# Designing a helical minibinder against MarR

A helical protein surface that mixes greasy and polar side chains poses a chemical problem. A binder has to cover the nonpolar patches while compensating any polar group that it strips of water. Our target is MarR, a DNA-binding transcriptional repressor from the Bacteroidota/Chlorobiota group, and our binder has 83 residues. All structures here are predicted, and the binding outcomes are computed from their interfaces rather than measured.

Target sequence: MFSMKTSENIISDYFSNLEFTLKSYKKHLSSIFDKSSILITPDQWQVLDIIVNHKDIKYSEIAVISGKDIASVNRIIDLLNQKGYVSRQTDPNNRRRVILGVSNDGVKIHKRAGELINIESKKLLDGFKEKRIIKAGKDV

Starting binder: GPYEKMTMEELLQEMNDLFAELKEAIEKKDKEKIKEINEQAQKVSAEAMKRMKKGGMSPEERFLFKLLMQMGFEIGILAILSQ

Modelled complex:
Amino acid sequence: MFSMKTSENIISDYFSNLEFTLKSYKKHLSSIFDKSSILITPDQWQVLDIIVNHKDIKYSEIAVISGKDIASVNRIIDLLNQKGYVSRQTDPNNRRRVILGVSNDGVKIHKRAGELINIESKKLLDGFKEKRIIKAGKDV
Amino acid sequence: GPYEKMTMEELLQEMNDLFAELKEAIEKKDKEKIKEINEQAQKVSAEAMKRMKKGGMSPEERFLFKLLMQMGFEIGILAILSQ
């Protein structure tokens, strides 16, 4: 008889643990953003980053790239517009088309938050490098 | 060590149990317990890696090994973030 606990639970546990890890990372970034007076969330920064890096991007394309549903993308873009980071304009040649732009303040907040994210990424890399060095020494 | 006598299934269960303890330690902000759990996870991973290097794992054992190593990596991330 196979162990039903290992086969039955382990995939579910794996995804639960992965979700916990992702949420913990986002909470960590949110704390760092708050301490630096960056008043957008990591999810909102992700959408802003997509707009900054993709010329003429559509809402549906943002949803695909970010993995967020379209309603969430709409709410995030509304908030970014309300904060003055993202502009929305109707294409003068096609009134069904919305053109997304990033303001000077949006460019600045994108860069500031991105620099903090890069610092945290380096801390993770450095943390793993230290553990590998210590572990290699213990193998002797 | 205590892990040398465990099957791959038992090692994976140990890693999963360490993850559950880690979630509680993070909630309590117990930095010393977080560090201890990560060190234990490294020992579990080291035993699994030793077996992978020897070879002879079944397809099922290789699958369990992949899950174990991924959980160990996640514990490492959380331990670093909690410092």

Initially, the binder's helix 1 lies along the target from Thr6 to Phe20. Its helix 3 covers target residues from Ile10 to His28, along with Leu124, Gly127 and Phe128. Each variant is built on and compared with the template, the best design so far. Substitutions are always in the binder and come in pairs, which limits what we can attribute to either one.

## L67K/E74H

L67K/E74H seems to hurt predicted binding severely. In the template's helix 3, Leu67 rests against target Tyr14 and Glu74 against target Leu18. The variant yields no reliable binding arrangement, so we have no new contacts to explain the loss.

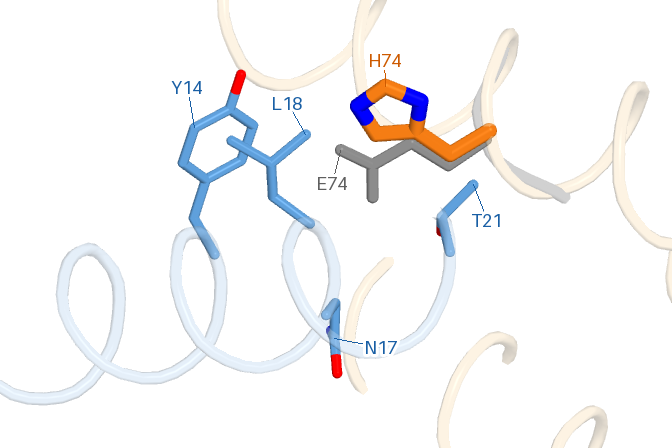
E74H near target Tyr14, Asn17, Leu18 and Thr21, with the old side chain gray, the new one orange and target residues blue. Dashes in these pictures mark polar contacts in a single prediction; the text counts only contacts that most of the models share.

## F19W/E74Q

F19W/E74Q looks like a step backward in the prediction. Trp19, in helix 1, keeps phenylalanine's contact with target Asn17 and adds a hydrogen bond to it. Gln74 stays on target Leu18 and bonds to Thr21. Elsewhere, binder Asn16 loses its bond to target Asn17, and binder Met71 leaves target Tyr14. The larger indole may disturb the surrounding fit.

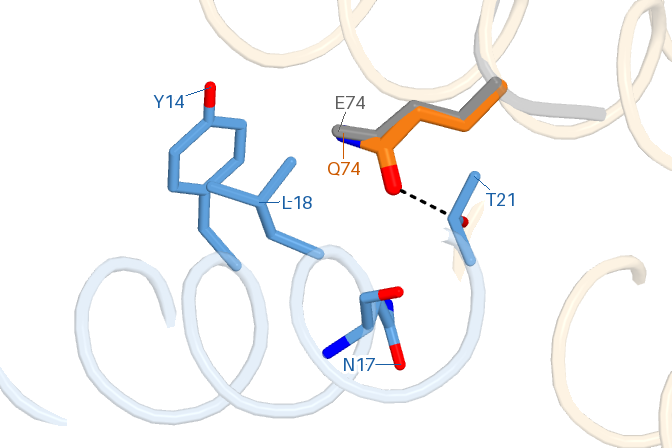
E74Q beside target Tyr14, Asn17, Leu18 and Thr21.

## N16L/A46M

Against the template, N16L/A46M is predicted to be weaker. Leu16 still touches target Asp13 but cannot make asparagine's hydrogen bonds to Asp13 and Asn17. Met46, in helix 2, only grazes target Asp139, where alanine had no stable contact. Binder Met71 again leaves target Tyr14. Either substitution could be responsible.

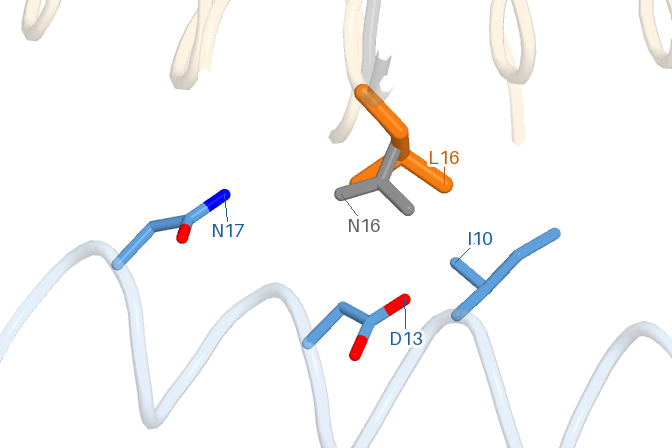
N16L beside target Ile10, Asp13 and Asn17.

## G76Y/L81I

G76Y/L81I is expected to raise affinity and becomes the template. In helix 3, Gly76 hardly reached target Phe128. Tyr76 lies across target Leu124, Gly127 and Phe128, hydrogen-bonding to the backbone of Leu124 and Phe128. Ile81 keeps target Tyr25 and His28 and trades Leu124 for Ser24. Binder Met71, Ile77 and Ile80 lose some packing, which the ring's added coverage plausibly outweighs.

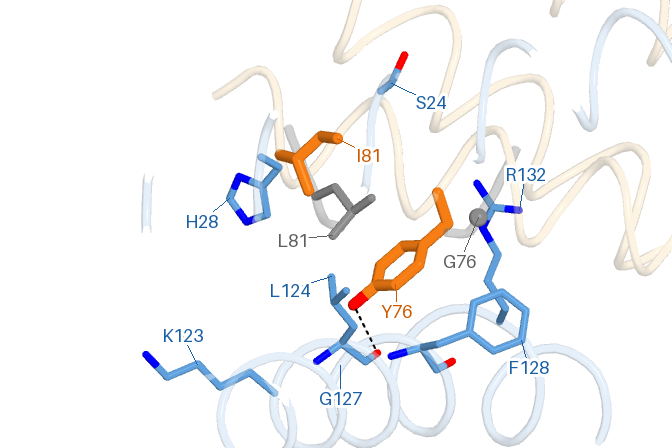
G76Y and L81I with target Ser24, His28, Leu124, Gly127 and Phe128.

## F19V/F73Y

The predicted binding verdict for F19V/F73Y is much worse. Phe19 touches target Asn17 and Phe20 in this template, while the shorter Val19 reaches only Asn17. Tyr73, in helix 3, stays on target Phe128 as phenylalanine did. Valine's smaller surface and poorer helix propensity are possible causes, though the new hydroxyl may also cost something.

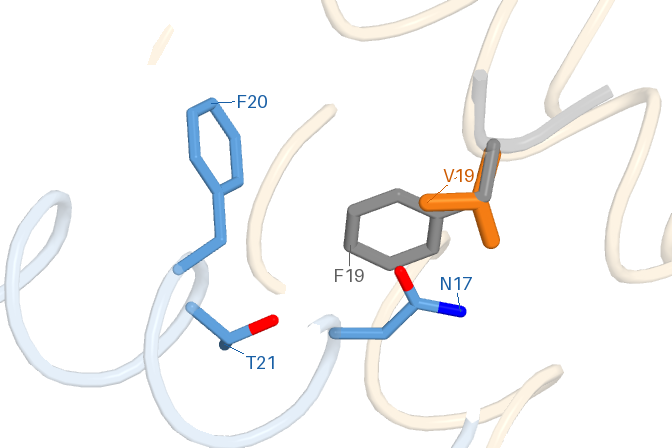
F19V beside target Asn17, Phe20 and Thr21.

## G72M/I81H

G72M/I81H appears to damage modelled binding badly. Position 72, in helix 3, makes no lasting target contact as glycine or methionine. His81 keeps target Tyr25 and His28 and swaps Ser24 for Leu124, while binder Asn16 stops packing against target Asp13. A polar imidazole may suit this patch less well than a hydrocarbon.

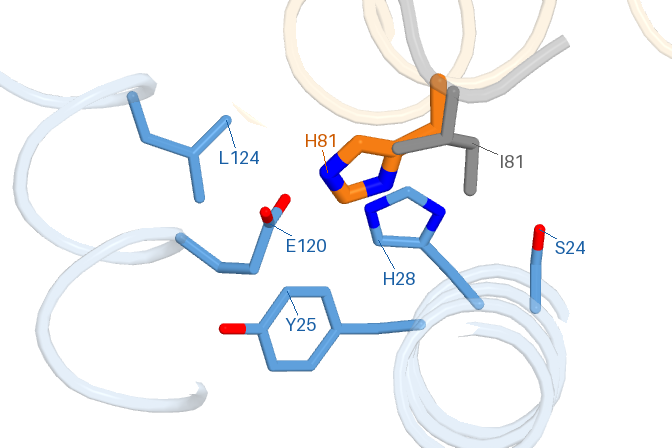
I81H among target Ser24, Tyr25, His28 and Leu124.

## K50A/Y76S

K50A/Y76S looks like a setback in the model. Position 50, in helix 2, stays clear of the target either way. Ser76 retains only target Phe128, giving up tyrosine's backbone bonds and its cover of Leu124 and Gly127. Binder Ile80 picks up target Gly127 and Phe128, apparently without making up for so small a side chain.

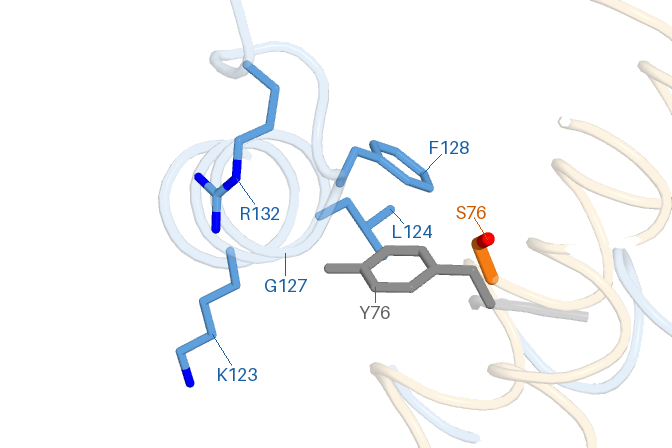
Y76S beside target Leu124, Gly127 and Phe128.

## N16L/F73L

Compared with the template, N16L/F73L is predicted to be about equivalent. Leu16 loses asparagine's hydrogen bonds and merely brushes target Ile10, Asp13 and Asn17. Leu73 falls away from target Phe128, while binder Ile77 gains target Leu124. The lost contacts seem dispensable here, so the earlier N16L/A46M decline cannot simply be blamed on missing hydrogen bonds.

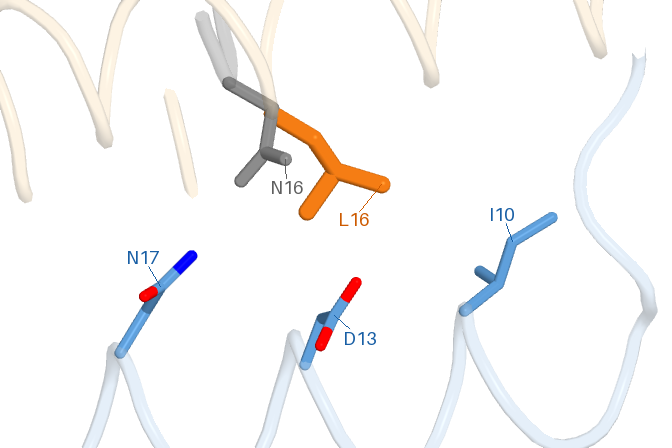
N16L with target Ile10, Asp13 and Asn17.

## K23L/M71F

K23L/M71F is expected to lower affinity. Leu23, in helix 1, keeps target Phe20 but loses lysine's hydrogen bond to Asn17. Phe71, in helix 3, packs against target Ile10 and Tyr14, whereas methionine only skimmed Asn17. Binder Asn16 also gains target Ile10. Lysine offers both a nonpolar stem and a polar tip, and the tip may matter more than the added packing.

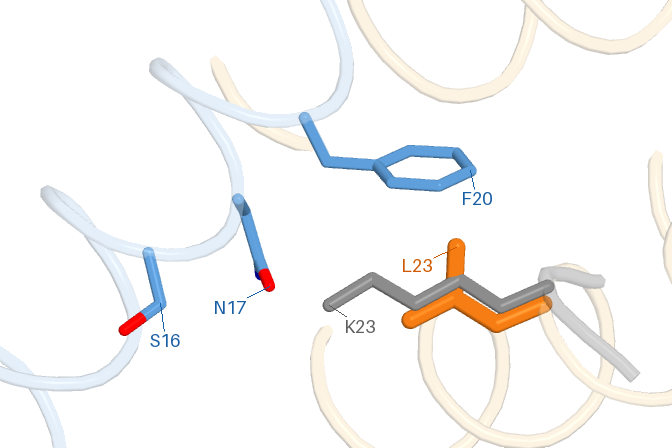
K23L beside target Ser16, Asn17 and Phe20.

## F19M/L78E

For F19M/L78E, computed binding worsens sharply. Met19 keeps target Asn17 but loses Phe20. Glu78, in helix 3, retains leucine's contacts with target Phe20 and Thr21 and adds hydrogen bonds to Thr21 and Ser24. Binder Ala46 and Ile77 also gain contacts. Burying a carboxylate may cost more than these repay, and losing the ring at 19 may contribute.

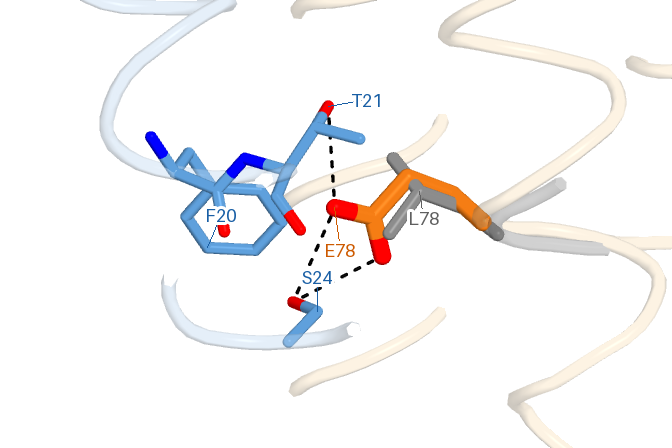
L78E beside target Phe20, Thr21 and Ser24.

## Q42Y/G72K

Q42Y/G72K seems not to matter for predicted binding. In helix 2, Gln42 lightly touches target Lys131 and Lys135, and Tyr42 settles against Lys135. Lys72, like glycine, finds no steady partner, and binder Ile77 gains target Thr21. The substituted positions probably lie too near the edge to contribute much.

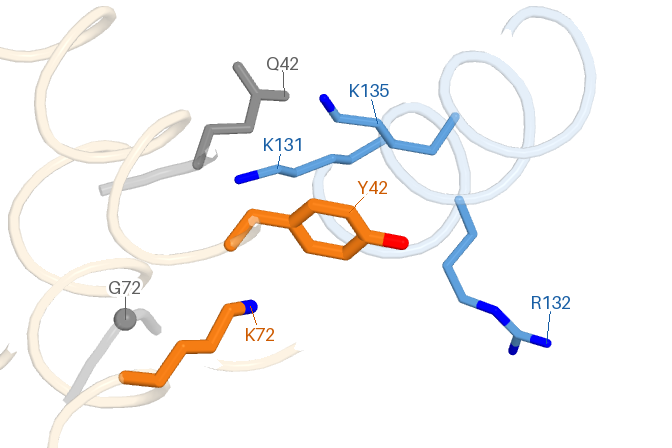
Q42Y and G72K near target Lys131, Arg132 and Lys135.

## F73W/I81V

F73W/I81V comes out as a step down in the prediction. Trp73 keeps the contact with target Phe128. Val81, a carbon shorter than isoleucine, holds target Tyr25 and His28 but loses Ser24. Binder Asn16 also loses its bond to target Asn17. Underfilling at 81 and crowding at 73 are both plausible.

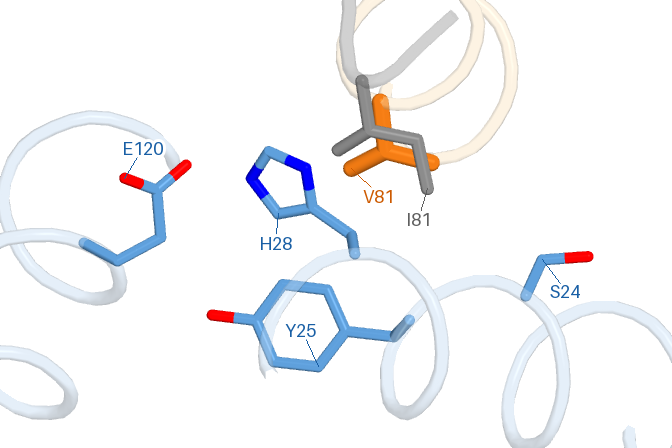
I81V beside target Ser24, Tyr25 and His28.

## F19P/Q70L

Next to the template, F19P/Q70L is predicted to be far weaker. Pro19 keeps target Asn17 but loses Phe20, and Leu70, in helix 3, rests on target Tyr14 as glutamine did. The binder shifts, its Ile77 gaining target Thr21 and its Asn16 losing target Asp13 and Asn17. Proline lacks a backbone NH and probably distorts helix 1.

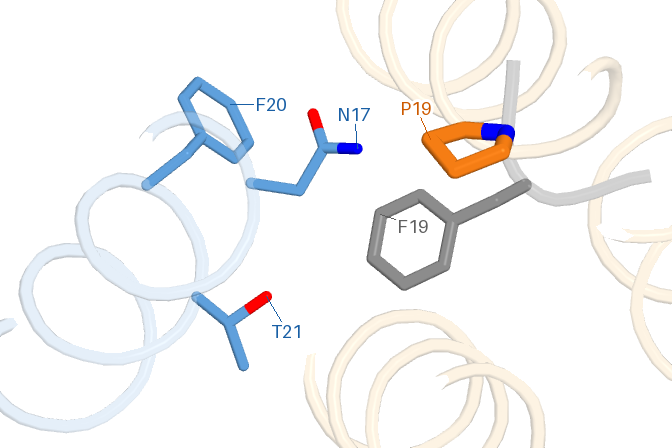
F19P beside target Asn17, Phe20 and Thr21.

## L67K/F73M

L67K/F73M is expected to leave affinity about intact. Lys67 stays on target Tyr14, presumably through its methylenes, and Met73 stays on target Phe128. Binder Glu9 and Gln13 gain contacts near the target's N terminus, while binder Tyr76 loses its bonds to the target backbone. Tolerance of Lys67 points to His74 in the earlier L67K/E74H loss, although the templates differ.

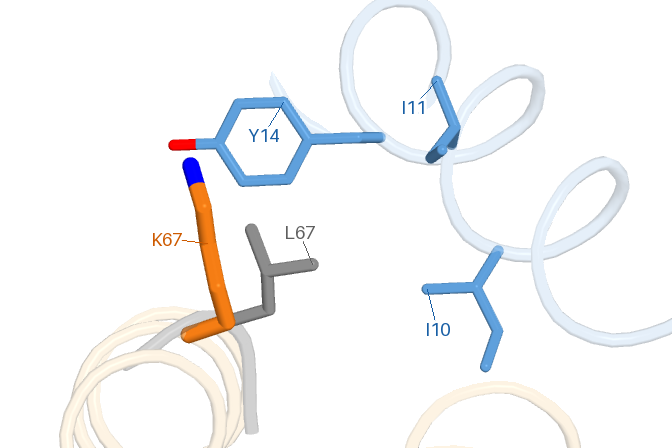
L67K beside target Ile10, Ile11 and Tyr14.

## E74Q/Y76Q

With E74Q/Y76Q, predicted binding holds steady. Gln74 keeps glutamate's packing against target Leu18 and Thr21 and adds hydrogen bonds to the Leu18 backbone and to Thr21. Gln76 loses tyrosine's bonds and touches only target Phe128. The binder repositions, bringing its Met71 onto target Tyr14 and its Ile80 onto target Gly127. A gain at 74 may be offsetting a loss at 76.

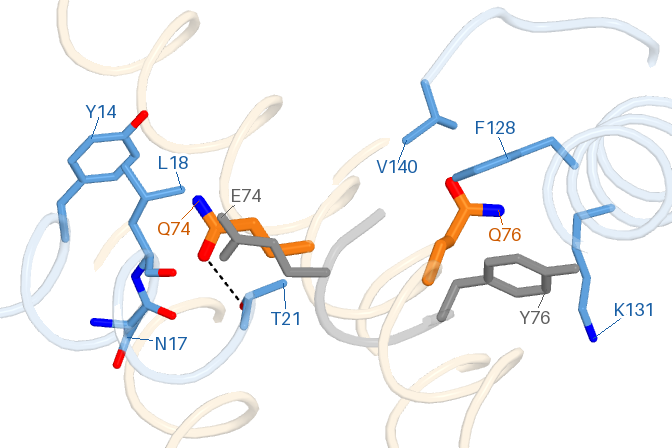
E74Q and Y76Q with target Leu18, Thr21 and Phe128.

## K50W/G72W

K50W/G72W appears to make little difference to modelled binding. Trp50, like lysine, has no persistent target contact. Trp72 reaches target Phe128 and Lys131, which glycine could not, and binder Tyr76 also gains Lys131. Extra contact at this rim evidently adds little. Its tolerance of lysine and tryptophan at 72 makes His81 the likelier cause of the G72M/I81H loss.

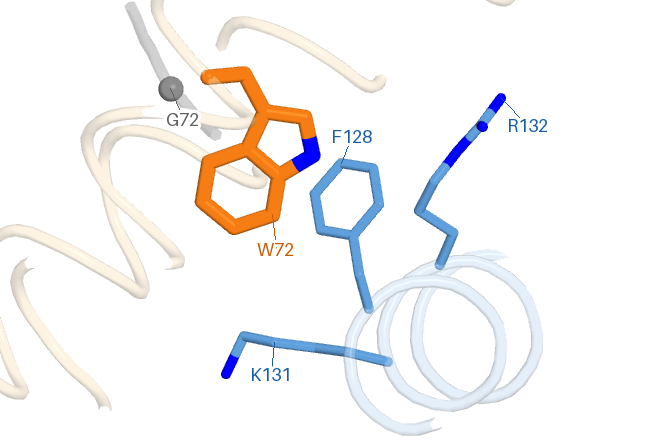
G72W beside target Phe128, Lys131 and Arg132.

## Q70S/E74Q

Q70S/E74Q looks like an improvement in the prediction and becomes the template. Ser70 keeps contact with target Tyr14 and forms a hydrogen bond that Gln70 lacked in the preceding template. Gln74 again bonds to target Thr21 and the Leu18 backbone. Unlike glutamate, its amide can donate to a carbonyl and buries no charge. Binder Met71 gains target Tyr14, and binder Tyr76 gains target Lys131. The benefit belongs to the pair, since neither is tested alone.

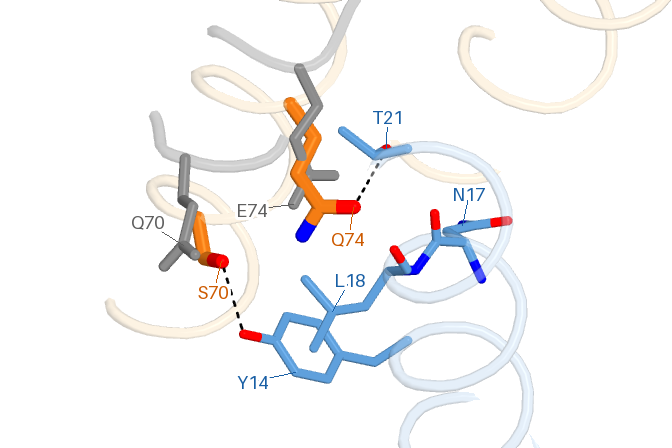
Q70S and E74Q beside target Tyr14, Asn17, Leu18 and Thr21.

## What this target asks of a binder

The best design carries Q70S/E74Q/G76Y/L81I. It is predicted to bind far better than the starting binder, with a confidently modelled interface.

Final binder: GPYEKMTMEELLQEMNDLFAELKEAIEKKDKEKIKEINEQAQKVSAEAMKRMKKGGMSPEERFLFKLLMSMGFQIYILAIISQ

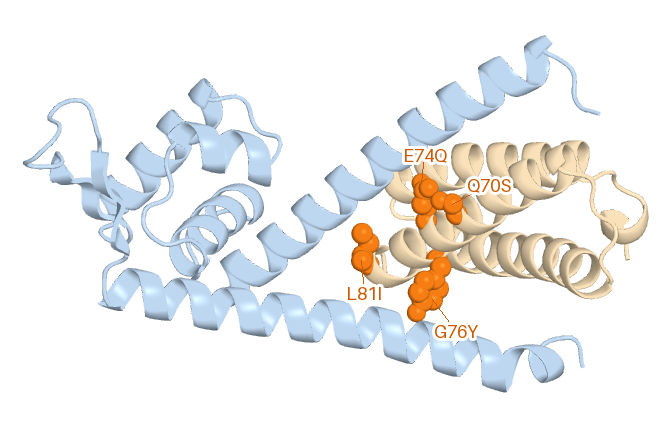
The final complex, with the target pale blue, the binder pale orange and side chains that differ from the start as orange spheres.

The predictions favor an interface carried by binder helix 3, with neutral polar side chains beside nonpolar packing. They favor a small hydroxyl at 70 for target Tyr14, and an amide at 74 for target Thr21 and the Leu18 backbone. They also favor a large aromatic at 76 over target Leu124, Gly127 and Phe128, leucine at 78 against target Phe20 and Thr21, and isoleucine at 81 against target Ser24, Tyr25 and His28.

In binder helix 1, they favor keeping Phe19 and Lys23 near target Asn17 and Phe20. Every variant replacing Phe19 fares worse, though always with a second substitution. Binder positions 42, 50 and 72 look permissive, and 16, 67 and 73 tolerate some changes.

With the same caution about pairs, the predictions argue against proline in helix 1, histidine at 74 or 81, a carboxylate at 78, and much smaller side chains at 76. Added hydrogen bonds or bulk alone do not reliably improve predicted binding.